The target is a restriction endonuclease domain-containing protein from Cyanobacteriota.

Target sequence: MAITLTEAEQQAFAFLMQDLEIFPDCQQWFAILSSRFIKDWYVVEIGVVGLPDKWIVQVYDSGECDPNYTFSSPLFVEDTVALPQQIADLLTLERRTGGLR

Starting nanobody, numbered sequentially along the chain: QLQLVESGGGLVQAGGSLRLSCTASGSTIVMGWFRQGPGKEREFVAYIYVESGSTYYADSVKGRFTISRDNAKNTLYLQMNSLKSEDTAVYYCAAKDSSASAYLVWGKGTRVTVSS

This is the structural model for those sequences.
Amino acid sequence: MAITLTEAEQQAFAFLMQDLEIFPDCQQWFAILSSRFIKDWYVVEIGVVGLPDKWIVQVYDSGECDPNYTFSSPLFVEDTVALPQQIADLLTLERRTGGLR
Amino acid sequence: QLQLVESGGGLVQAGGSLRLSCTASGSTIVMGWFRQGPGKEREFVAYIYVESGSTYYADSVKGRFTISRDNAKNTLYLQMNSLKSEDTAVYYCAAKDSSASAYLVWGKGTRVTVSS
């Protein structure tokens, strides 16, 4: 039996916070936006609350996260929201590069 | 434990207006509205940041819907004007508290039906 949807969500969140190197004090600004099971994988969308940006993380039914998650953002996003500096810098980079690291 | 209670849904004719409310039982960083129409996935409607008052709207509602908050009452509002049949949906209040939890807190939803 594969991991549960809730376990996949938690794995994806932990993986993304670690991979993006989000400071613990900044993690409260992120949330799981949606999740679903497709065939043998979970697709978990995570974002900064209040913004349309999202990271899409695939989680295998073993619990392992695909390191090749993607970033999605609308063509133009107003950046006047007051955010912690790390998050503001992250979004600036991701929007400019399309999530390429 | 943060709880969200929506109200204000109902039946309204196209071109009409409706105001949704959502009362939060505790502190929030950001609050917002999502909706799910018949046969559709849940979609973003609007957010408001509690401290700054900054707002963001989905394109489909911009200019017609206004999100606002009464900080003293810890209550979120969505004023919906010029309603269209495609606005028919269950509207959900959502919020993020200040904890490290990865999850938004969701209300149970309030149904809005726009008749032509």

All structures and outcomes here are computed by a structure prediction model, not measured, and real binding may differ.

## Trial 1: Binder position 101

The starting design is the first parent, and it has no reliable placement on the target. How would binding shift with leucine in place of its Ser101?

It is predicted to stay about the same. The variant cannot be placed reliably either, and the larger, greasier side chain brings no evident benefit. The parent keeps serine.

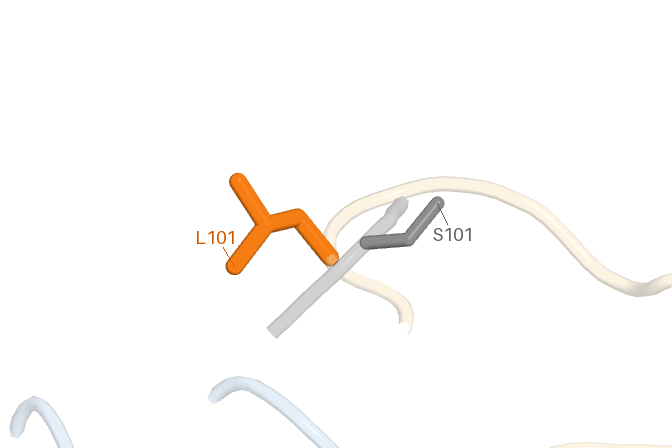
Leucine (orange) in place of Ser101 (gray), with no target residue (blue in the close-ups) near enough to draw. In every panel, a dashed line is a polar contact in that particular model; the discussion ignores those that don't recur across predictions.

## Trial 2: Binder position 103

The binder's Tyr103 has no dependable contacts in this parent. What is the expected affinity change with alanine in its place?

A decrease is expected, so tyrosine stays. Cutting the ring back to a methyl group may remove useful surface, but the pose remains too uncertain to tell.

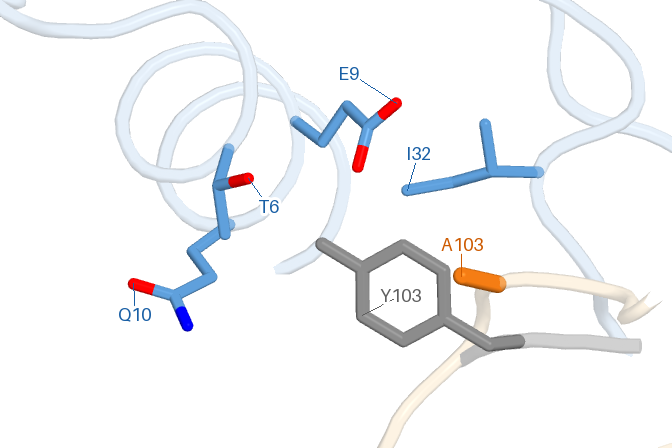
Alanine in place of Tyr103, with the target's Thr6, Glu9, Gln10 and Ile32.

## Trial 3: Binder position 103

Would leucine in place of the same Tyr103 make a stronger or a weaker candidate for binding?

Weaker, the prediction suggests, and the change is dropped. There are again no trustworthy contacts, though hydrophobic bulk alone seems unable to stand in for tyrosine.

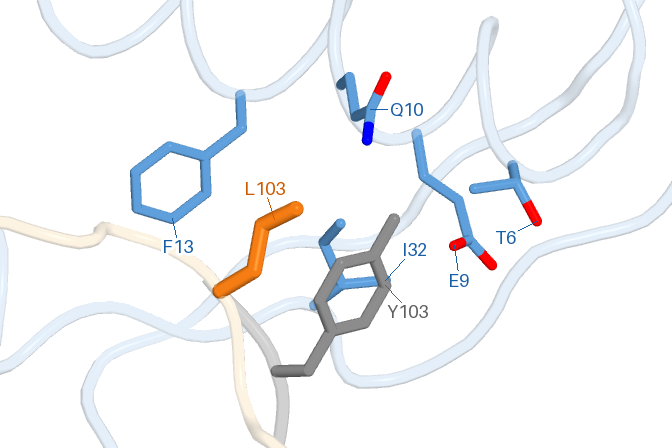
Leucine in place of Tyr103, with the target's Thr6, Glu9, Phe13 and Ile32.

## Trial 4: Binder positions 56, 97 and 103

How would binding shift with alanine in place of Tyr56, asparagine in place of Asp97 and aspartate in place of Tyr103, none of which has settled contacts in the parent?

It is predicted to weaken, and the parent stands. No clear pose emerges, and the loss cannot be assigned to any one change.

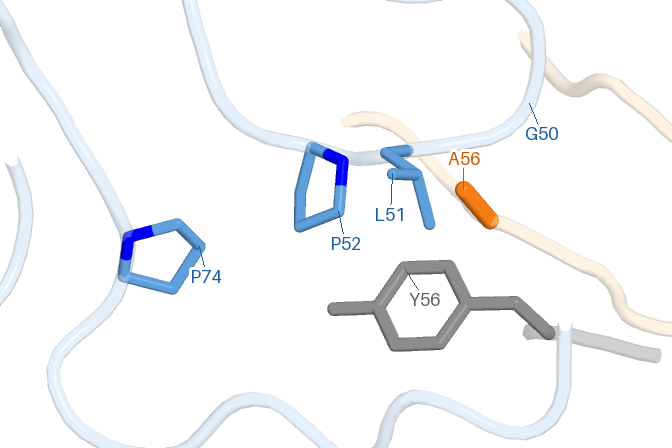
Alanine in place of Tyr56, with the target's Gly50, Leu51, Pro52 and Pro74.

## Trial 5: Binder position 96

What affinity change is expected with valine in place of Lys96, whose partners in this parent are uncertain?

Computed affinity falls, so lysine stays. Valine gives up both reach and positive charge, and without a dependable pose either could be responsible.

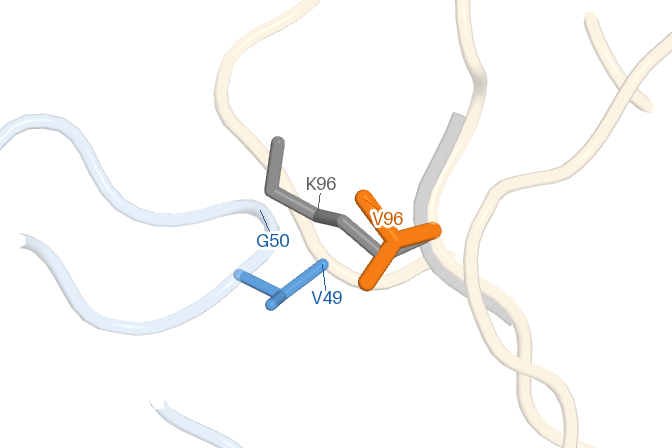
Valine in place of Lys96, with the parent laid onto the new pose beside the target's Val49 and Gly50.

## Trial 6: Binder positions 29, 54 and 104

With the parent's contacts still undefined, would threonine in place of Ile29, methionine in place of Ser54 and arginine in place of Leu104 make a stronger or a weaker candidate?

Weaker, as modelled, and none is kept. Two hydrophobic side chains become polar or charged, but the variant's placement is doubtful and the effects cannot be separated.

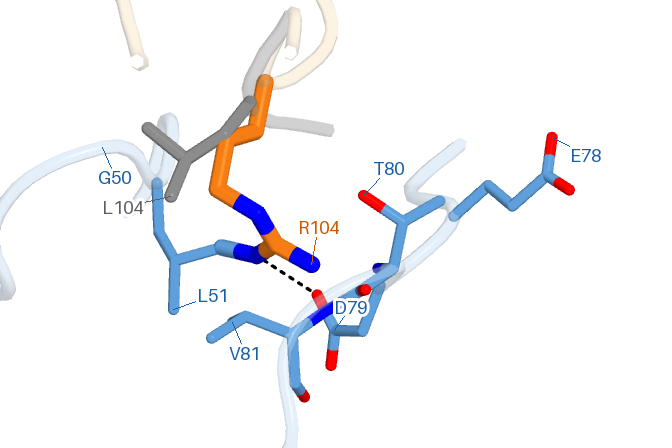
Arginine in place of Leu104, with the parent overlaid on the new pose near the target's Gly50, Leu51 and Glu78 to Val81.

## Trial 7: Binder position 96

Lys96 still has no assignable partner. How would binding shift if the binder took on glutamate in its place?

It is expected to weaken, so the parent is unchanged. No reliable contacts explain this, but the losses with both valine and glutamate suggest a preference for a long, positive side chain.

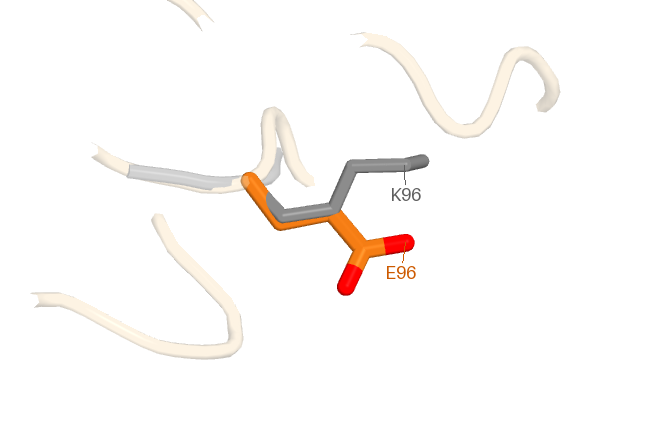
Glutamate in place of Lys96, with the parent laid onto the new pose and no target residue close enough to draw.

## Trial 8: Binder position 102

Ala102 lies in the binder's third hypervariable loop, CDR3, with no established contacts. Would proline in its place make a stronger or a weaker candidate?

Stronger, by prediction, and this variant becomes the parent. A credible pose now appears: Pro102 rests against the target's helical Phe13 and strand residue Ile32, and forms a backbone-to-backbone hydrogen bond with the latter. Proline restricts backbone rotation, so it may hold the loop in a shape that suits the strand while its ring covers hydrophobic surface.

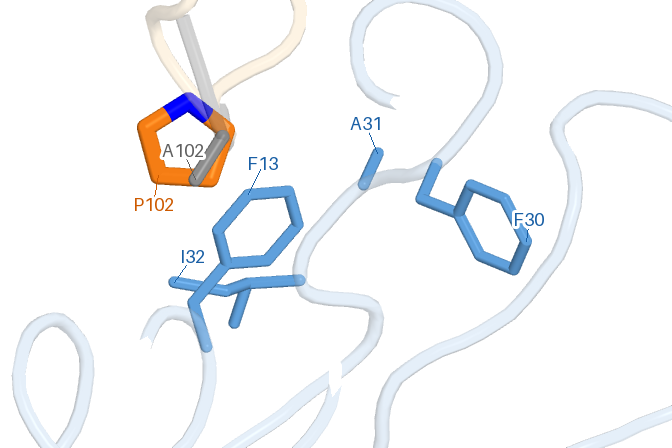
Proline in place of Ala102, with the target's Phe13, Phe30, Ala31 and Ile32.

## Trial 9: Binder position 56

The parent's Tyr56 only grazes the target's loop residue Gly50. What is the expected affinity change with phenylalanine in its place?

None to speak of is predicted, and tyrosine stays. Phe56 lies against the target's Pro52. The hydroxyl group, the only difference between these side chains, apparently contributes little in this parent.

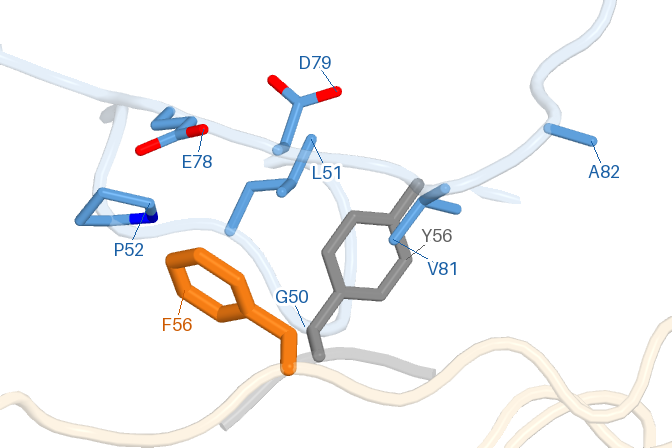
Phenylalanine in place of Tyr56, with the target's Gly50, Leu51, Pro52, Val81 and Ala82.

## Trial 10: Binder position 49

The binder's Tyr49 sits against the target's Trp29 and Leu83 and hydrogen-bonds to the backbone of the target's Val49. How would binding shift with asparagine in place of Tyr49?

Modelled binding weakens, and the change is set aside. The pose becomes uncertain again. Asparagine can form hydrogen bonds, but it probably lacks the reach and broad ring needed to cover these hydrophobic neighbours.

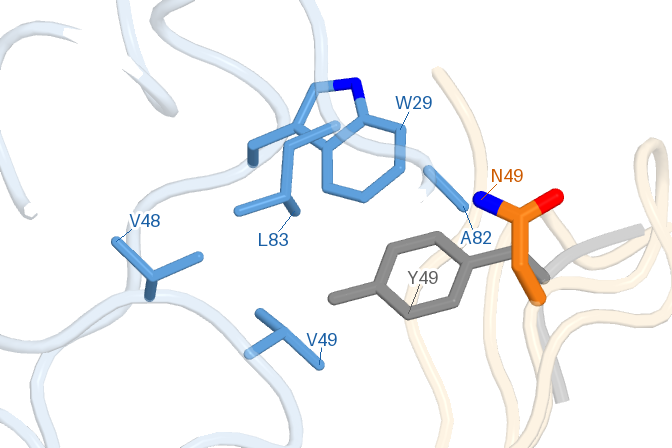
Asparagine in place of Tyr49, with the target's Trp29, Val49 and Leu83.

## Trial 11: Binder position 29

Ile29, in the binder's CDR1, leans on the target's helical Gln28 and Trp29. What affinity change is expected with threonine in its place?

A large decrease is predicted, so isoleucine stays. The binder loses its well-defined placement. Threonine is branched like isoleucine but smaller and more polar, which suggests that this spot needs substantial nonpolar surface.

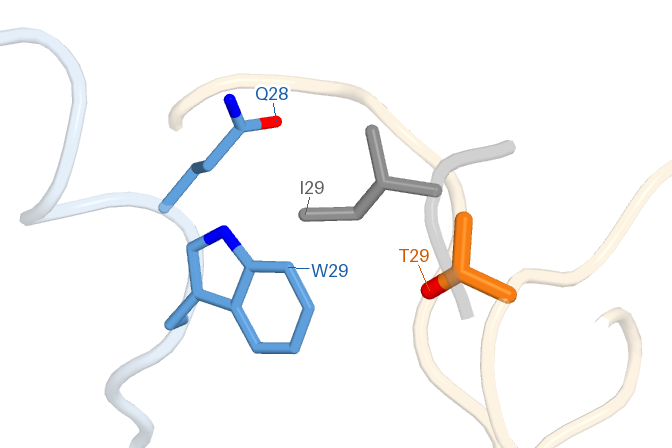
Threonine in place of Ile29, with the target's Gln28 and Trp29.

## Trial 12: Binder position 103

In the current parent, Tyr103 hydrogen-bonds to the target's helical Glu9 and lies against both that residue and the target's Ile32. Would arginine in place of Tyr103 make a stronger or a weaker candidate?

Far weaker, according to the prediction, and the parent stands. Arginine could in principle pair with glutamate, but no reliable pose emerges. This parent may depend on the ring's packing to stay seated.

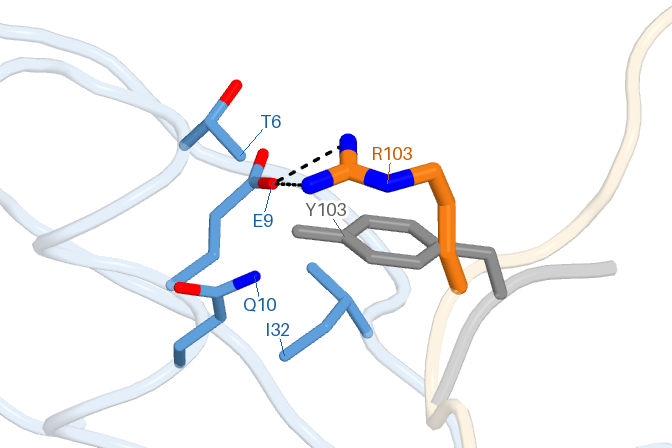
Arginine in place of Tyr103, with the target's Thr6, Glu9, Gln10 and Ile32.

## Trial 13: Binder position 56

How would binding shift with glutamate in place of Tyr56, which just brushes the target's Gly50?

It is predicted to weaken, so tyrosine remains. The pose is no longer dependable, which the loss of so light a contact hardly explains. Since phenylalanine is tolerated, the cost may come from removing the ring or from bringing negative charge near the target's Glu78 and Asp79.

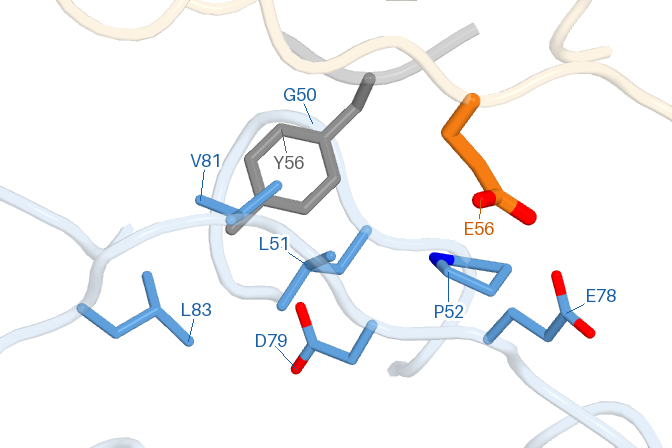
Glutamate in place of Tyr56, with the target's Gly50, Leu51, Glu78 and Asp79.

## Trial 14: Binder position 30

The binder's Val30 presses on the target's loop residue Val49. What is the expected affinity change with serine in place of Val30?

An increase is expected, and the new parent carries Ser30 along with Pro102. Serine itself makes no lasting target contact. Elsewhere, the binder's Phe44 and Tyr56 settle onto the target's Gly50, while its Ile29, Tyr49 and Leu104 lose their packing against the target's Trp29, Leu83 and Ala31, respectively. A smaller residue may let the binder seat differently, but this mixed exchange does not clearly explain the gain.

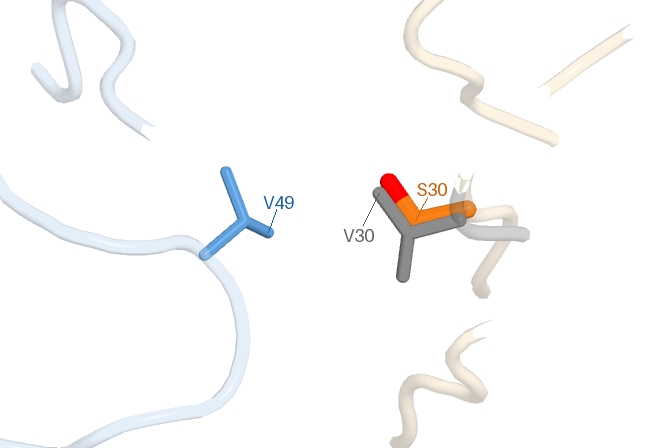
Serine in place of Val30, with the target's Val49.

## Trial 15: Binder position 49

The binder's Tyr49 still touches the target's Trp29 and hydrogen-bonds to the target backbone at Val49. Would serine in place of Tyr49 make a stronger or a weaker candidate?

Weaker, as computed, and tyrosine is retained. The pose shifts, with Ser49 touching the target's Trp29 and hydrogen-bonding to its Gln28. The binder's Tyr47 and Tyr56 also meet that tryptophan, Tyr56 leaves the target's Gly50, and the binder's Lys96 bonds to the target backbone at Gln27. These new contacts apparently do not compensate: as with asparagine, a small polar residue seems a poor substitute for the ring.

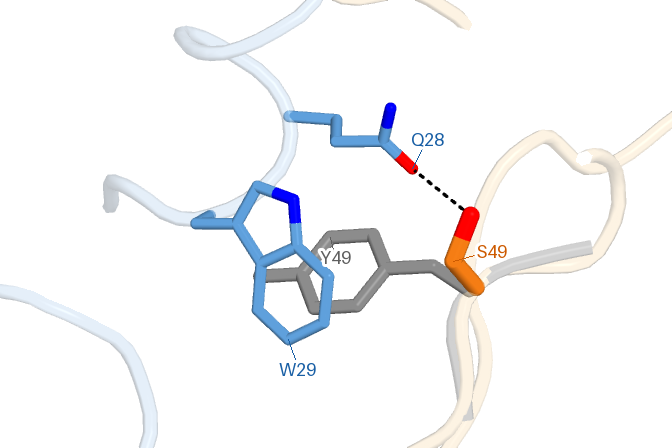
Serine in place of Tyr49, with the parent laid onto the new pose beside the target's Gln28 and Trp29.

## Trial 16: Binder positions 29, 96 and 103

The parent's Ile29 and Lys96 both touch the target's Gln28, and the lysine hydrogen-bonds to the target backbone at Gln28 and Phe30. Tyr103 keeps its contacts with the target's Glu9 and Ile32. How would binding shift with phenylalanine in place of Ile29, arginine in place of Lys96 and arginine in place of Tyr103?

It is predicted to strengthen greatly, and all three changes pass into the parent. Phe29 covers the target's Gln28 and Trp29. Arg96 keeps the packing against the target's Gln28 and the backbone bond to its Phe30. Arg103 forms a salt bridge with the target's Glu9 and a hydrogen bond with its Thr6. Farther off, the binder's Ser52 meets the target's Trp29, and its Tyr56 gains hydrogen bonds to the target backbone at Val81 and Ala82.

No single change can take the credit. Arg103 alone is strongly unfavorable in trial 12, so its value seems to depend on its company, whether Phe29, Arg96 or the Ser30 acquired in between.

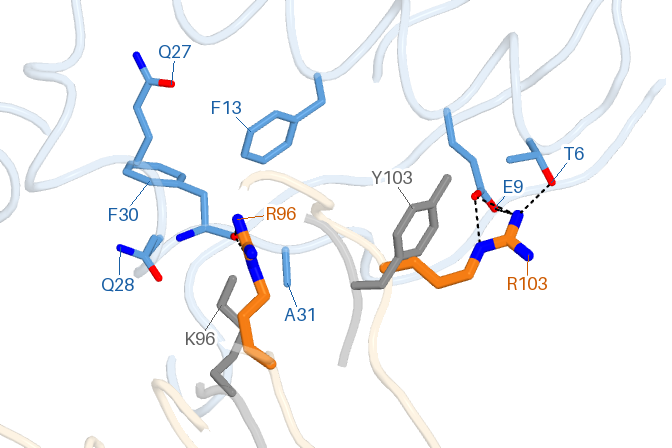
Arginines in place of Lys96 and Tyr103, with the target's Thr6, Glu9, Gln28 and Phe30.

## Trial 17: Binder position 56

Tyr56 now lies against the target's Gly50 and Leu51 while bonding to the target backbone at Val81 and Ala82. What affinity change is expected with lysine in its place?

A decrease is predicted, and the change is dropped. Lys56 touches the target's Gly50 and Val81 but lacks the hydrogen bonds. With either charge unfavorable here, a rigid aromatic ring probably fits between these loops better than a flexible, charged chain.

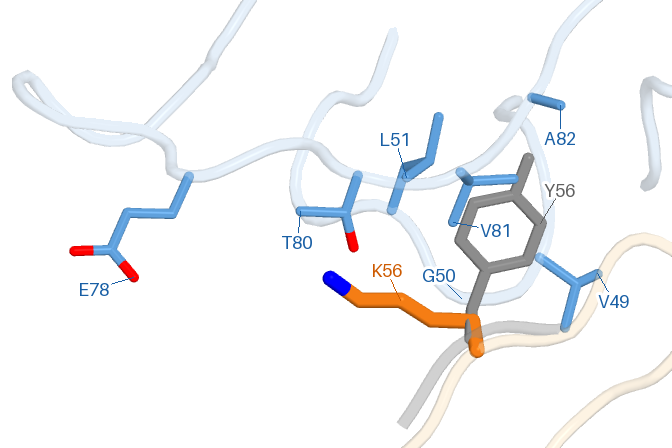
Lysine in place of Tyr56, with the target's Gly50, Leu51, Val81 and Ala82.

## Trial 18: Binder position 104

Leu104, in the binder's CDR3, nestles against the target's strand residue Ala31 and loop residue Val49. Would methionine in its place make a stronger or a weaker candidate?

Far weaker, the prediction indicates, so leucine stays. Met104 only skims those residues, and the binder's Tyr56 loses its bonds to the target backbone at Val81 and Ala82. Both side chains are hydrophobic, so leucine's branched shape probably matters, perhaps by steadying the wider interface.

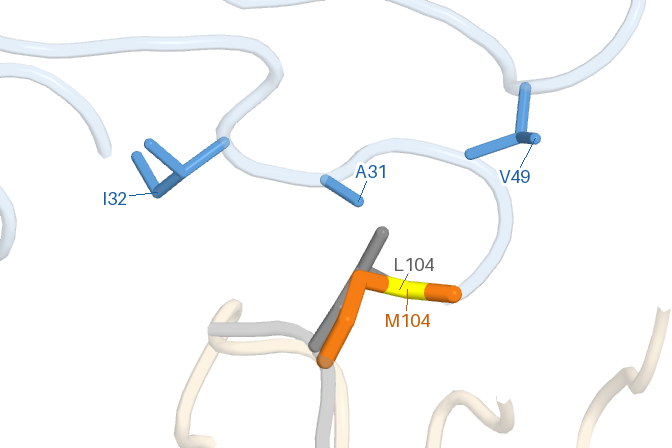
Methionine in place of Leu104, with the target's Ala31, Ile32 and Val49.

## What the predictions favor

The best design carries Phe29, Ser30, Arg96, Pro102 and Arg103. It is predicted to bind far better than the starting design, with a confidently modelled interface.

Its sequence: QLQLVESGGGLVQAGGSLRLSCTASGSTFSMGWFRQGPGKEREFVAYIYVESGSTYYADSVKGRFTISRDNAKNTLYLQMNSLKSEDTAVYYCAARDSSASPRLVWGKGTRVTVSS

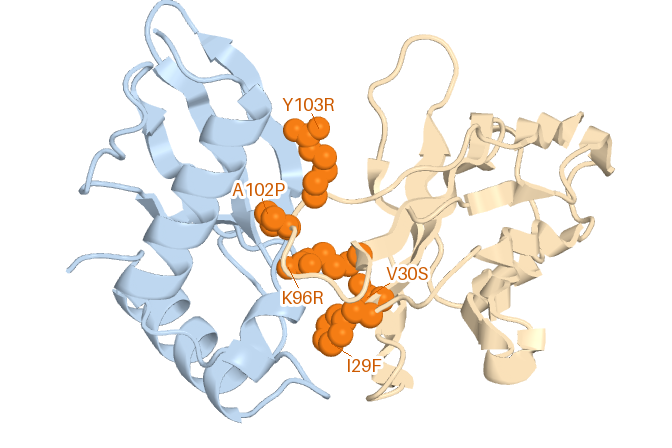
The whole final complex, with the target pale blue, the binder pale orange and the side chains that differ from the start as orange spheres.

In the binder's CDR3, the predictions favor proline at 102 against the target's Phe13 and Ile32, leucine at 104 against its Ala31 and Val49, and a long, positive side chain at 96 reaching its Gln28 and Phe30. Arginine at 103 pairs with the target's Glu9, but is favored only alongside the other retained changes; in the earlier parents, tyrosine fares better than every replacement tried.

The rest of the modelled interface is largely aromatic. The target's Trp29 is best met by a large nonpolar residue at binder position 29 and tyrosine at 49, while its Val49 is covered by the binder's Phe34, Phe44 and Tyr47, which no trial varies. Tyrosine at 56 links the target's Gly50 and Leu51 to its backbone at Val81 and Ala82, where the binder's Ser54 also bonds. At binder position 30, serine is preferred to valine despite making no steady contact.

The predictions argue against small polar residues at binder positions 29 and 49, either charge at 56, valine or glutamate at 96, and even the seemingly mild methionine in place of Leu104.